Substitutions in a minibinder designed against Sm D2

The target, small nuclear ribonucleoprotein Sm D2: MSTDPKIQCTVSLNRDLLNKPKSELTEYEVALVEEHELTAGPLSLLQTATRTHTQVLISCRNNRKLLARVKAFDRHCNMVLENVKEMWTEKPKGGKGRGVNKDRFISKMFLRGDSVILVLLS

The starting binder, of 86 residues: DEEFRAVLAGLTRRIFDMISEIRGRPVERVEFDPDDESRLRVYYYDDDEERREEPDYILVEDVERLSDDEEMAEGSEILFELVRQQ

Predicted structure:
């Protein structure tokens, strides 16, 4: 859990703002919280991947994994993805036997952030 | 490149909201159909993962027709650009 000391100082200065719902914040305060989310939170991985054109591995709640390049994203982890390899395992009908690993290619897609469990830089 | 990313980020949530209103179901993801550029594949949160037989489809022009303000009209044009850049 080590972080850049500058980032940690910034988080400390804004702690009260981070604990309030955004509907209670001014536009300026919302911008500060969003900047913090991009620099110190889980969105920093998406920002890094987008800038460096690095693939990410995304685990989704439908038991699918996506290996993809992030073209754009927002603060809710909604994403525009390209060159996507979707991967999953299917169980045989009747329930006996090992599952079969499947994949499919998706050239471009929009993914809603609510379906995202985990993002890793690949 | 940064301007393009900013526009796409602003549109991503709206595309889900627009299609969810058209279909009455909560959209999880939208894929460009590799076989037919006039349509999109749509997947919903209330589908289970065992149901991957046939995605729902929506025409690009139907999404565009619901874009009756300038901001949503720009979103439709950008969606067309994404489809054309295949």
């Amino acid at each position: 859990m080590s972080t850049d000391p500058k980032i940690q100082c910034t988080v400390s200065l804004n702690r009260d703002l981070l604990n309030k719902p955004k509907s209670e914040l001014t536009e300026y305060e919302v911008a500060l919280v969003e900047e913090h989310e991009l620099t110190a939170g889980p969105l920093s991985l998406l920002q890094t991947a987008t800038r460096t054109h690095t693939q990410v591995l995304i685990s989704c709640r439908n038991n699918r994994k996506l290996l993809a390049r992030v073209k754009a994203f927002d603060r809710h982890c909604n994403m525009v993805l390209e060159n996507v390899k979707e991967m999953w395992t299917e169980k045989p009908k009747g329930g006996k036997g090992r599952g079969v690993n499947k994949d499919r290619f998706i050239s471009k897609m929009f993914l809603r952030g609510d379906s995202v469990i985990l993002v890793l830089l690949s | 490149d940064e301007e393009f990313r900013a526009v796409l980020a602003g549109l991503t949530r709206r595309i889900f909201d627009m299609i969810s209103e058209i279909r009455g179901r909560p959209v999880e993801r939208v894929e460009f159909d590799p076989d037919d550029e006039s349509r999109l594949r749509v997947y919903y949160y209330d589908d289970d993962e065992e149901r991957r037989e046939e995605p729902d489809y929506i025409l690009v022009e139907d999404v565009e027709r619901l874009s009756d303000d300038e901001e949503m009209a720009e979103g439709s044009e950008i969606l067309f650009e994404l489809v054309r850049q295949q």

The site centred on the target strand carrying Lys108, Met109 and Phe110, followed by Arg112 in a loop. The binder's first strand paired with this stretch, while its first two helices lay against target Lys71, Ala72, His76, Asn78 and Val80. All structures and effects came from computation, by comparing modelled complexes, and none was measured. Each variant was built on the running best, initially the starting binder, and compared with it.

The first variant combined E28L and Y43W. Binder Glu28 made a backbone hydrogen bond with target Arg112, and Tyr43 grazed target Arg104. The pair was predicted to destabilize the complex greatly. No reliable arrangement emerged, leaving the cause unclear.

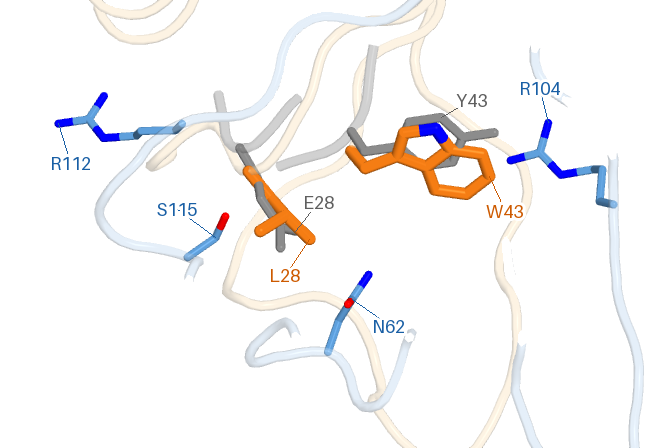
E28L and Y43W near target Arg104 and Arg112, with old side chains gray, new ones orange and target residues blue. Throughout, dashed lines are the polar contacts of just the one model drawn; only those that persist from model to model count as bonds in the text.

E28Q came with E31L. Binder Glu31 formed a salt bridge with target Arg104 and rested on Ile106 and Met109, close to the like-charged Glu86. Predicted binding was reduced. Gln28 kept the backbone bond and reached target Asn62 and Ser115. Leu31 kept the packing but lost the salt bridge, and binder Phe32 lost hold of target Lys108, losses that may have outweighed the gains.

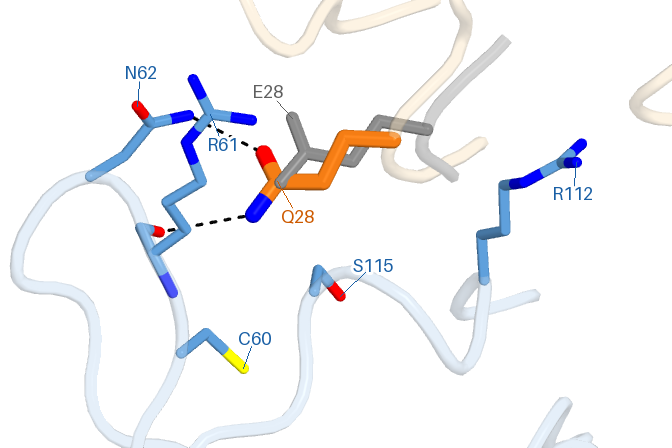
E28Q beside target Asn62, Arg112 and Ser115.

T12E and E28M altered binder Thr12, which lay against target Asn78, and the strand residue Glu28. This variant was predicted to bind far worse. Its placement was uncertain, though burying a charge at position 12 could have been costly.

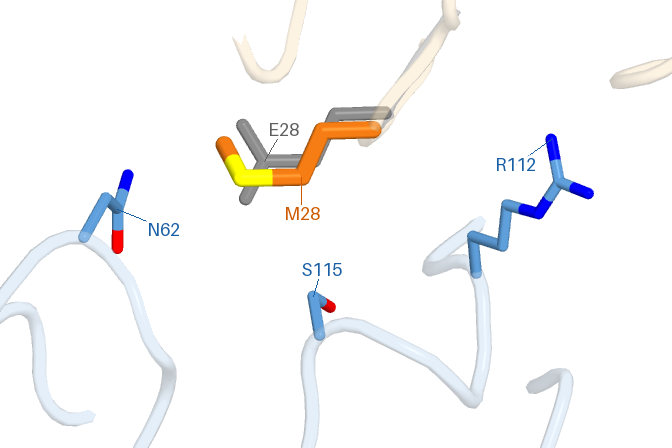
E28M near target Asn62, Arg112 and Ser115.

R13N replaced a binder arginine hydrogen-bonded to target His76, and E31Y replaced the partner of target Arg104. Predicted binding fell sharply. The model settled on no clear complex, so neither substitution could be singled out.

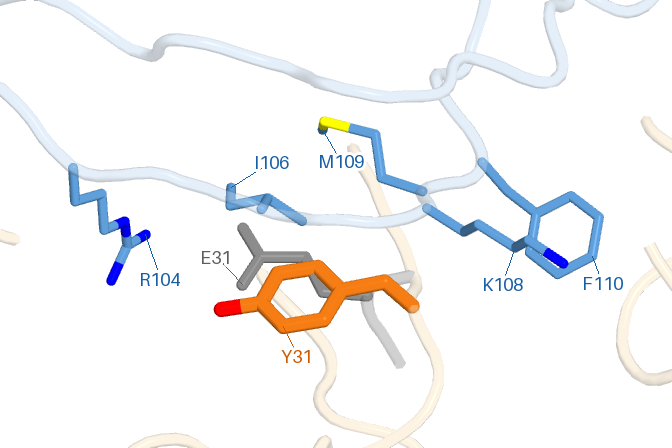
E31Y near target Arg104, Ile106 and Met109.

D17N and F32Y followed. Binder Asp17 brushed target Arg112, while Phe32 paired its backbone with target Lys108 and leaned on Phe110. The substitutions were predicted to weaken binding severely. No dependable structure resulted, but an added hydroxyl might fit poorly in that nonpolar contact.

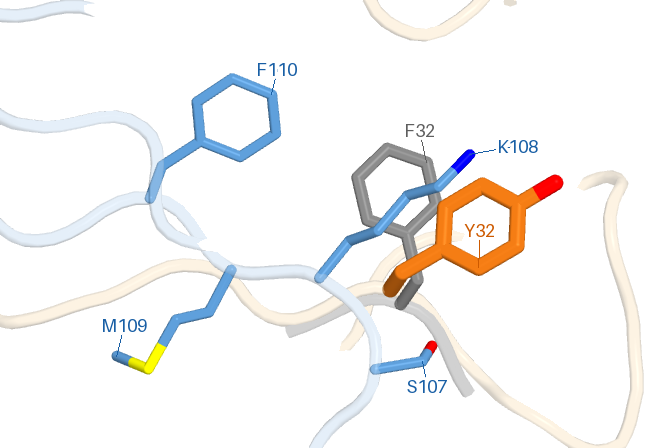
F32Y beside target Lys108 and Phe110.

E28P and F32L changed the binder residues at both ends of the pairing with target Arg112 and Lys108. The variant was predicted to bind much more weakly and could not be placed with confidence. Proline lacks an amide hydrogen and may have disrupted the strand pairing.

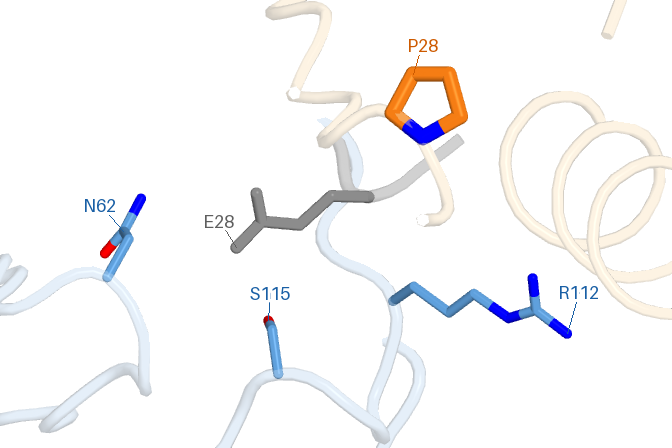
E28P near target Asn62 and Arg112, with the variant laid onto the earlier design's pose.

Y45K was paired with E49N. Binder Tyr45 lay on target Arg112 and hydrogen-bonded to the Ser115 backbone, and Glu49 touched target Asn62. The changes were predicted to destabilize the complex strongly. The geometry remained unresolved, although lysine beside Arg112 could have been repelled.

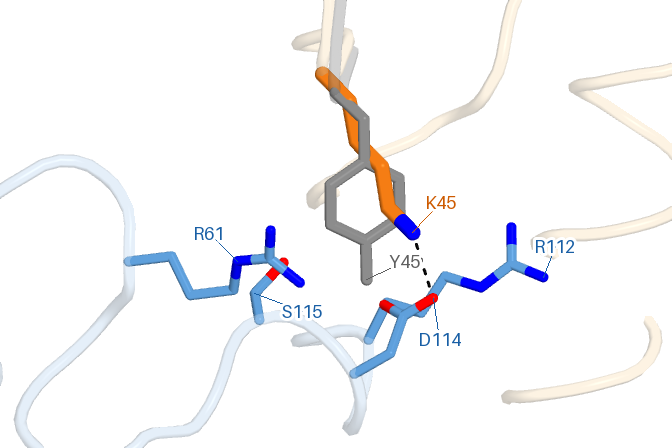
Y45K near target Arg112, Asp114 and Ser115.

E31I and R52Y replaced the binder glutamate bridging to target Arg104 and an arginine near target Arg64. Predicted binding was greatly reduced. With no trustworthy arrangement to inspect, the missing salt bridge was only a possible cause.

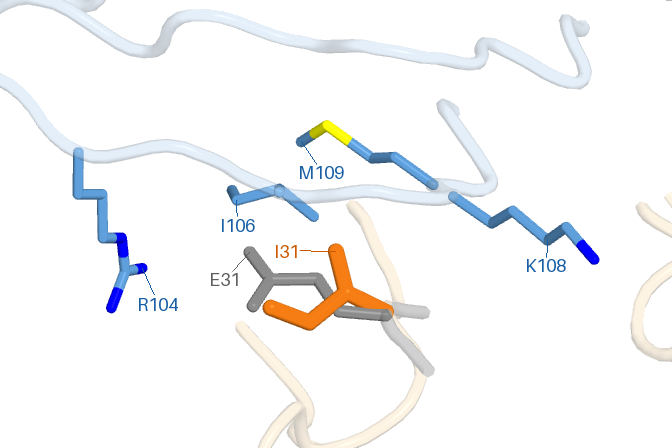
E31I near target Arg104, Ile106 and Met109.

R13Q was combined with V30I. Binder Arg13 bonded to target His76, and Val30 met target Phe110 through both backbone and side chain. This variant was predicted to bind better and became the running best. Gln13 hydrogen-bonded to target Asn78, Ile30 preserved the Phe110 contacts, and binder Asp17 gained a salt bridge with target Arg112. The new polar bonds or a fuller fit against Phe110 may have helped.

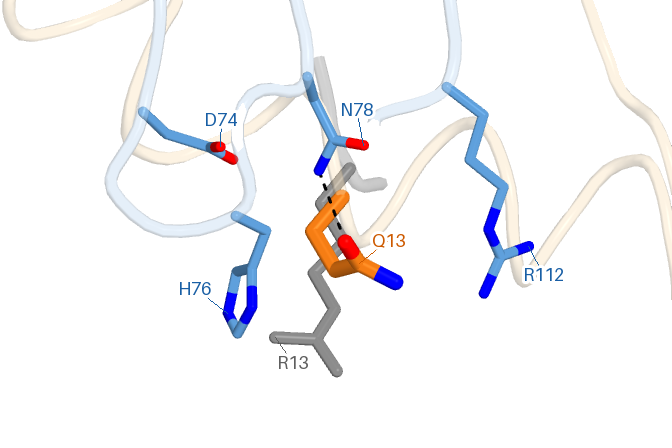
R13Q near target His76 and Asn78.

R5V and R29K came next. Binder Arg5 lay on target Thr50 and Ala72, while Arg29 bridged to target Glu86 and stretched over Met109 and Leu111. The pair was predicted to weaken binding greatly. Lys29 kept those contacts but also neared the positive target Arg64, and Val5 scarcely reached the surface. Lost packing and added repulsion were both plausible causes.

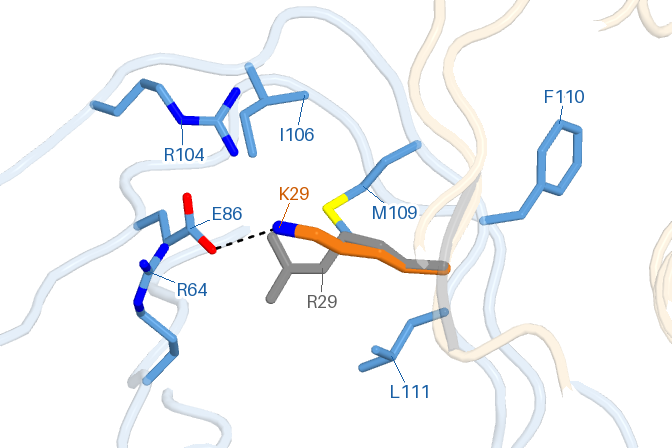
R29K among target Arg64, Glu86, Met109 and Leu111.

E28K accompanied R52Y. In the running best, Glu28 hydrogen-bonded to target Asn62 and Ser115, and Arg52 remained near target Arg64. The variant was predicted to bind worse. Tyr52 settled against Arg64, but Lys28 retained only the backbone bond to target Arg112, suggesting that the lost side-chain bonds mattered.

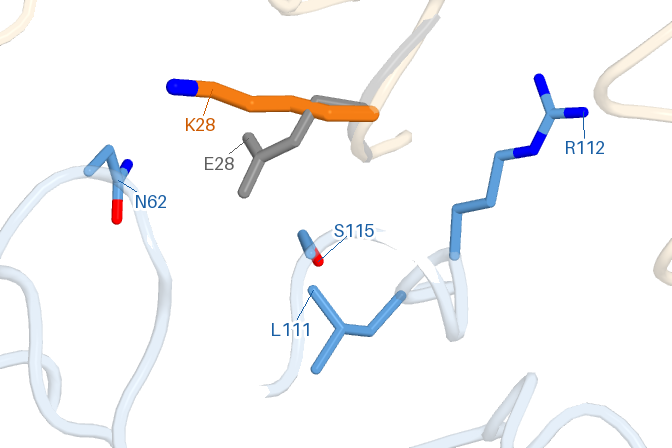
E28K near target Asn62, Arg112 and Ser115.

Y45M and F80L replaced binder Tyr45, which covered target Arg112, Asp114 and Ser115, and binder Phe80, which touched target Phe110. Predicted binding was essentially unchanged, and the running best stayed. Met45 still met Asp114 and Ser115. Leu80 made no lasting contact, but binder Leu82 reached Phe110, perhaps compensating.

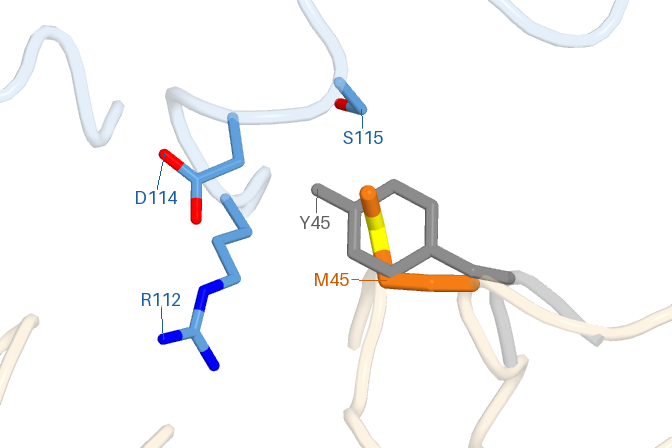
Y45M beside target Arg112, Asp114 and Ser115.

R29A and V83H changed the binder's partner for target Glu86 and a valine nestled against target Val80, Lys108 and Phe110. They were predicted to destabilize the complex. Both new residues only skimmed the target, so the lost salt bridge and packing probably accounted for the decline.

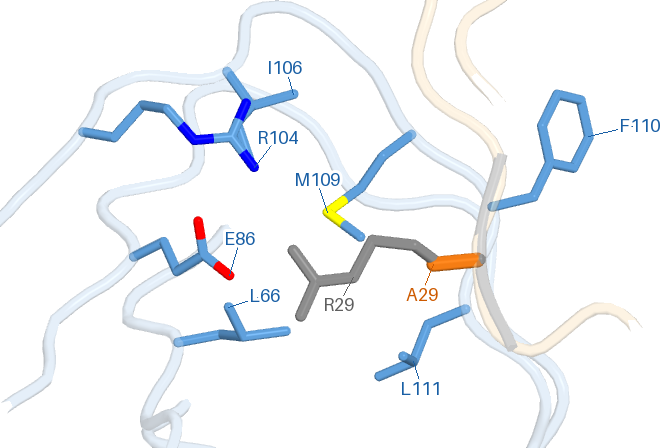
R29A near target Glu86, Met109 and Leu111.

Q13R restored arginine in place of the binder glutamine bonded to target Asn78, while V83A shortened the valine on target Phe110. The variant was predicted to bind far more weakly, with no well-defined complex. Arg13 had been compatible with docking in the starting binder, which cast suspicion on Ala83 without isolating it.

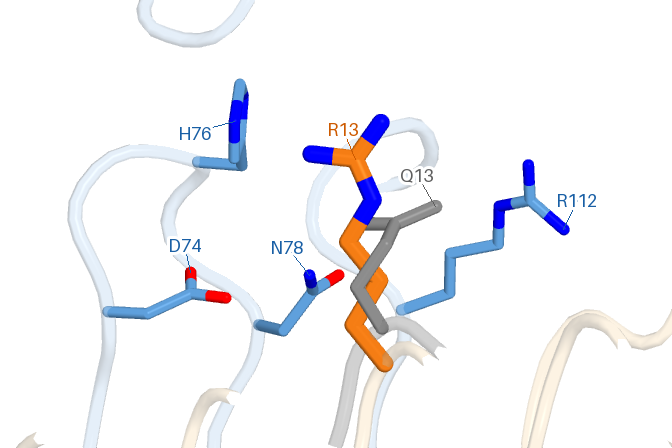
Q13R near target His76 and Asn78.

A9V and F16L altered binder Ala9, against target Phe73 and Asp74, and Phe16, spread across target Phe110, Leu111 and Arg112. Predicted binding dropped steeply. The model offered no convincing placement; valine may have crowded the surface, or leucine covered too little of it.

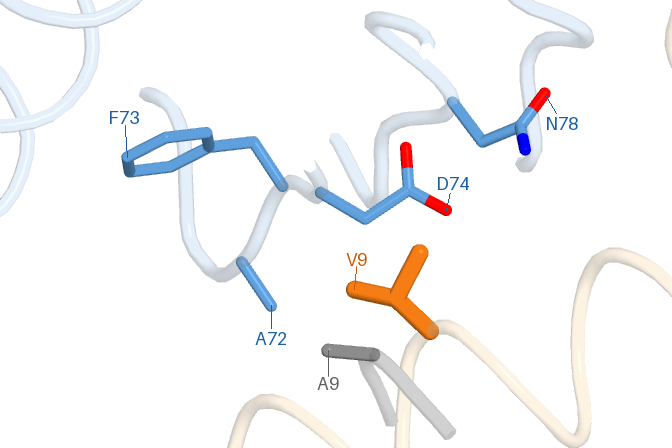
A9V beside target Phe73 and Asp74.

T12I was joined by I15L. Binder Thr12 now touched target Phe110, whereas Ile15 had no persistent contact. The substitutions were predicted to strengthen binding, giving a new running best. Ile12 packed against target Phe73, Asn78, Met79 and Val80, and Leu15 reached Phe110. Together they appeared to fill this largely nonpolar patch more completely.

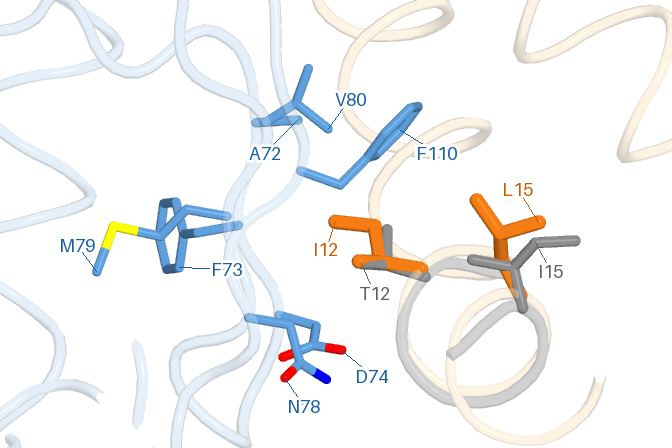
T12I and I15L near target Phe73, Asn78, Val80 and Phe110.

A9P and E50V replaced binder Ala9, resting on target Asp74, and Glu50, which had no regular partner. Predicted binding stayed about the same, and neither was kept. Pro9 lost the contact and Val50 merely grazed target Arg64 and Glu90, consistent with peripheral roles.

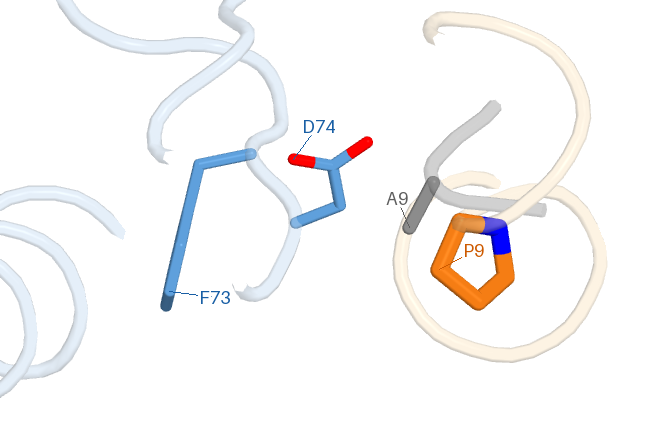
A9P near target Phe73 and Asp74.

E28Q and E31Y neutralized the binder glutamates bonded to target Asn62 and Ser115 and to target Arg104, respectively. The variant was predicted to bind more weakly. Gln28 kept the Asn62 bond but not the one to Ser115. Tyr31 hydrogen-bonded to target Glu86 and lay on Arg104, which may have been a poor exchange for the salt bridge.

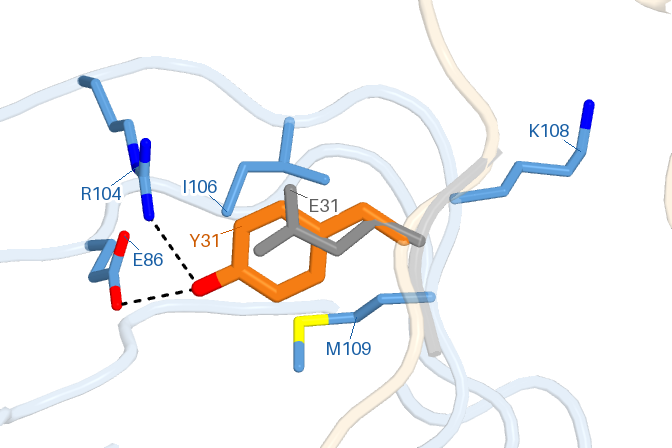
E31Y among target Glu86, Arg104, Ile106 and Met109.

Y45M was tried with E53R. Binder Tyr45 still covered target Arg112, Asp114 and Ser115, while Glu53 had no steady partner. The pair was predicted to stabilize the complex and was kept. Met45 preserved the packing, though not the hydrogen bond to Ser115, and Arg53 formed a salt bridge with target Glu90. That bridge was a likely contributor, since Y45M had brought no gain alongside F80L, but neither substitution was tested alone.

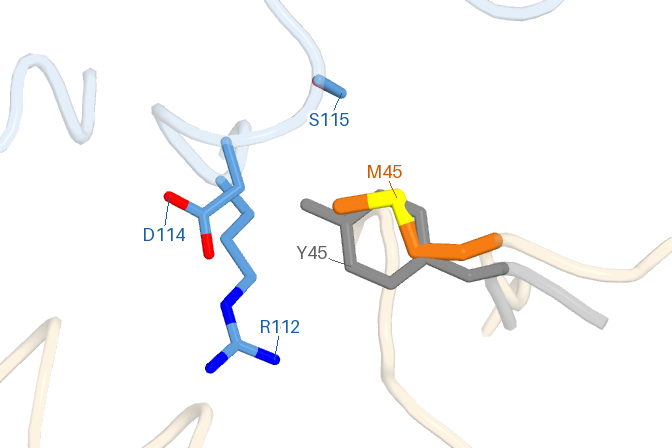
Y45M against target Arg112, Asp114 and Ser115.

The best design overall carried T12I, R13Q, I15L, V30I, Y45M and E53R, and was predicted to bind far more tightly than the starting binder.

Its sequence: DEEFRAVLAGLIQRLFDMISEIRGRPVERIEFDPDDESRLRVYYMDDDEERRREPDYILVEDVERLSDDEEMAEGSEILFELVRQQ

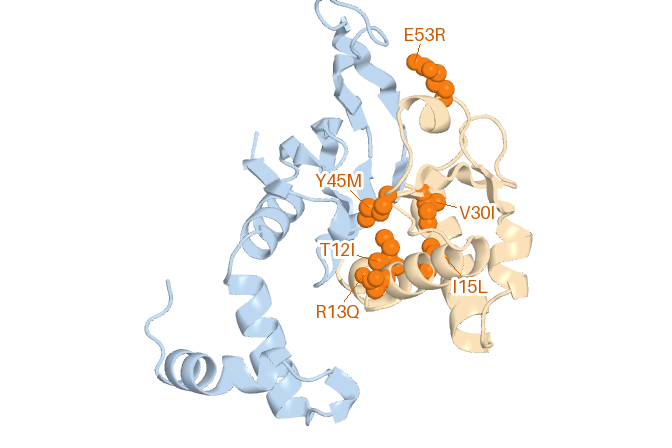
The final complex, with the target pale blue, the binder pale orange and side chains that differ from the start as orange spheres.

Taken together, the predictions favored a binder strand whose positions 28, 30 and 32 paired with the backbone of target Arg112, Phe110 and Lys108. They favored surrounding Phe110 with nonpolar side chains: binder Ile12, Leu15, Phe16, Ile30, Phe32 and Val83. Around this core, the preferred polar pairs, binder first, were Gln13 with Asn78, Asp17 with Arg112, Glu28 with Asn62, Arg29 with Glu86, Glu31 with Arg104 and Arg53 with Glu90. Binder position 45 accepted tyrosine or methionine.

Every variant that replaced binder Glu28, Arg29, Glu31, Phe32 or Val83 was predicted to bind worse, as were those with glutamate at 12, leucine at 16 or lysine at 45. These are changes to avoid, with the caution that substitutions always came in pairs and individual effects remained inferences.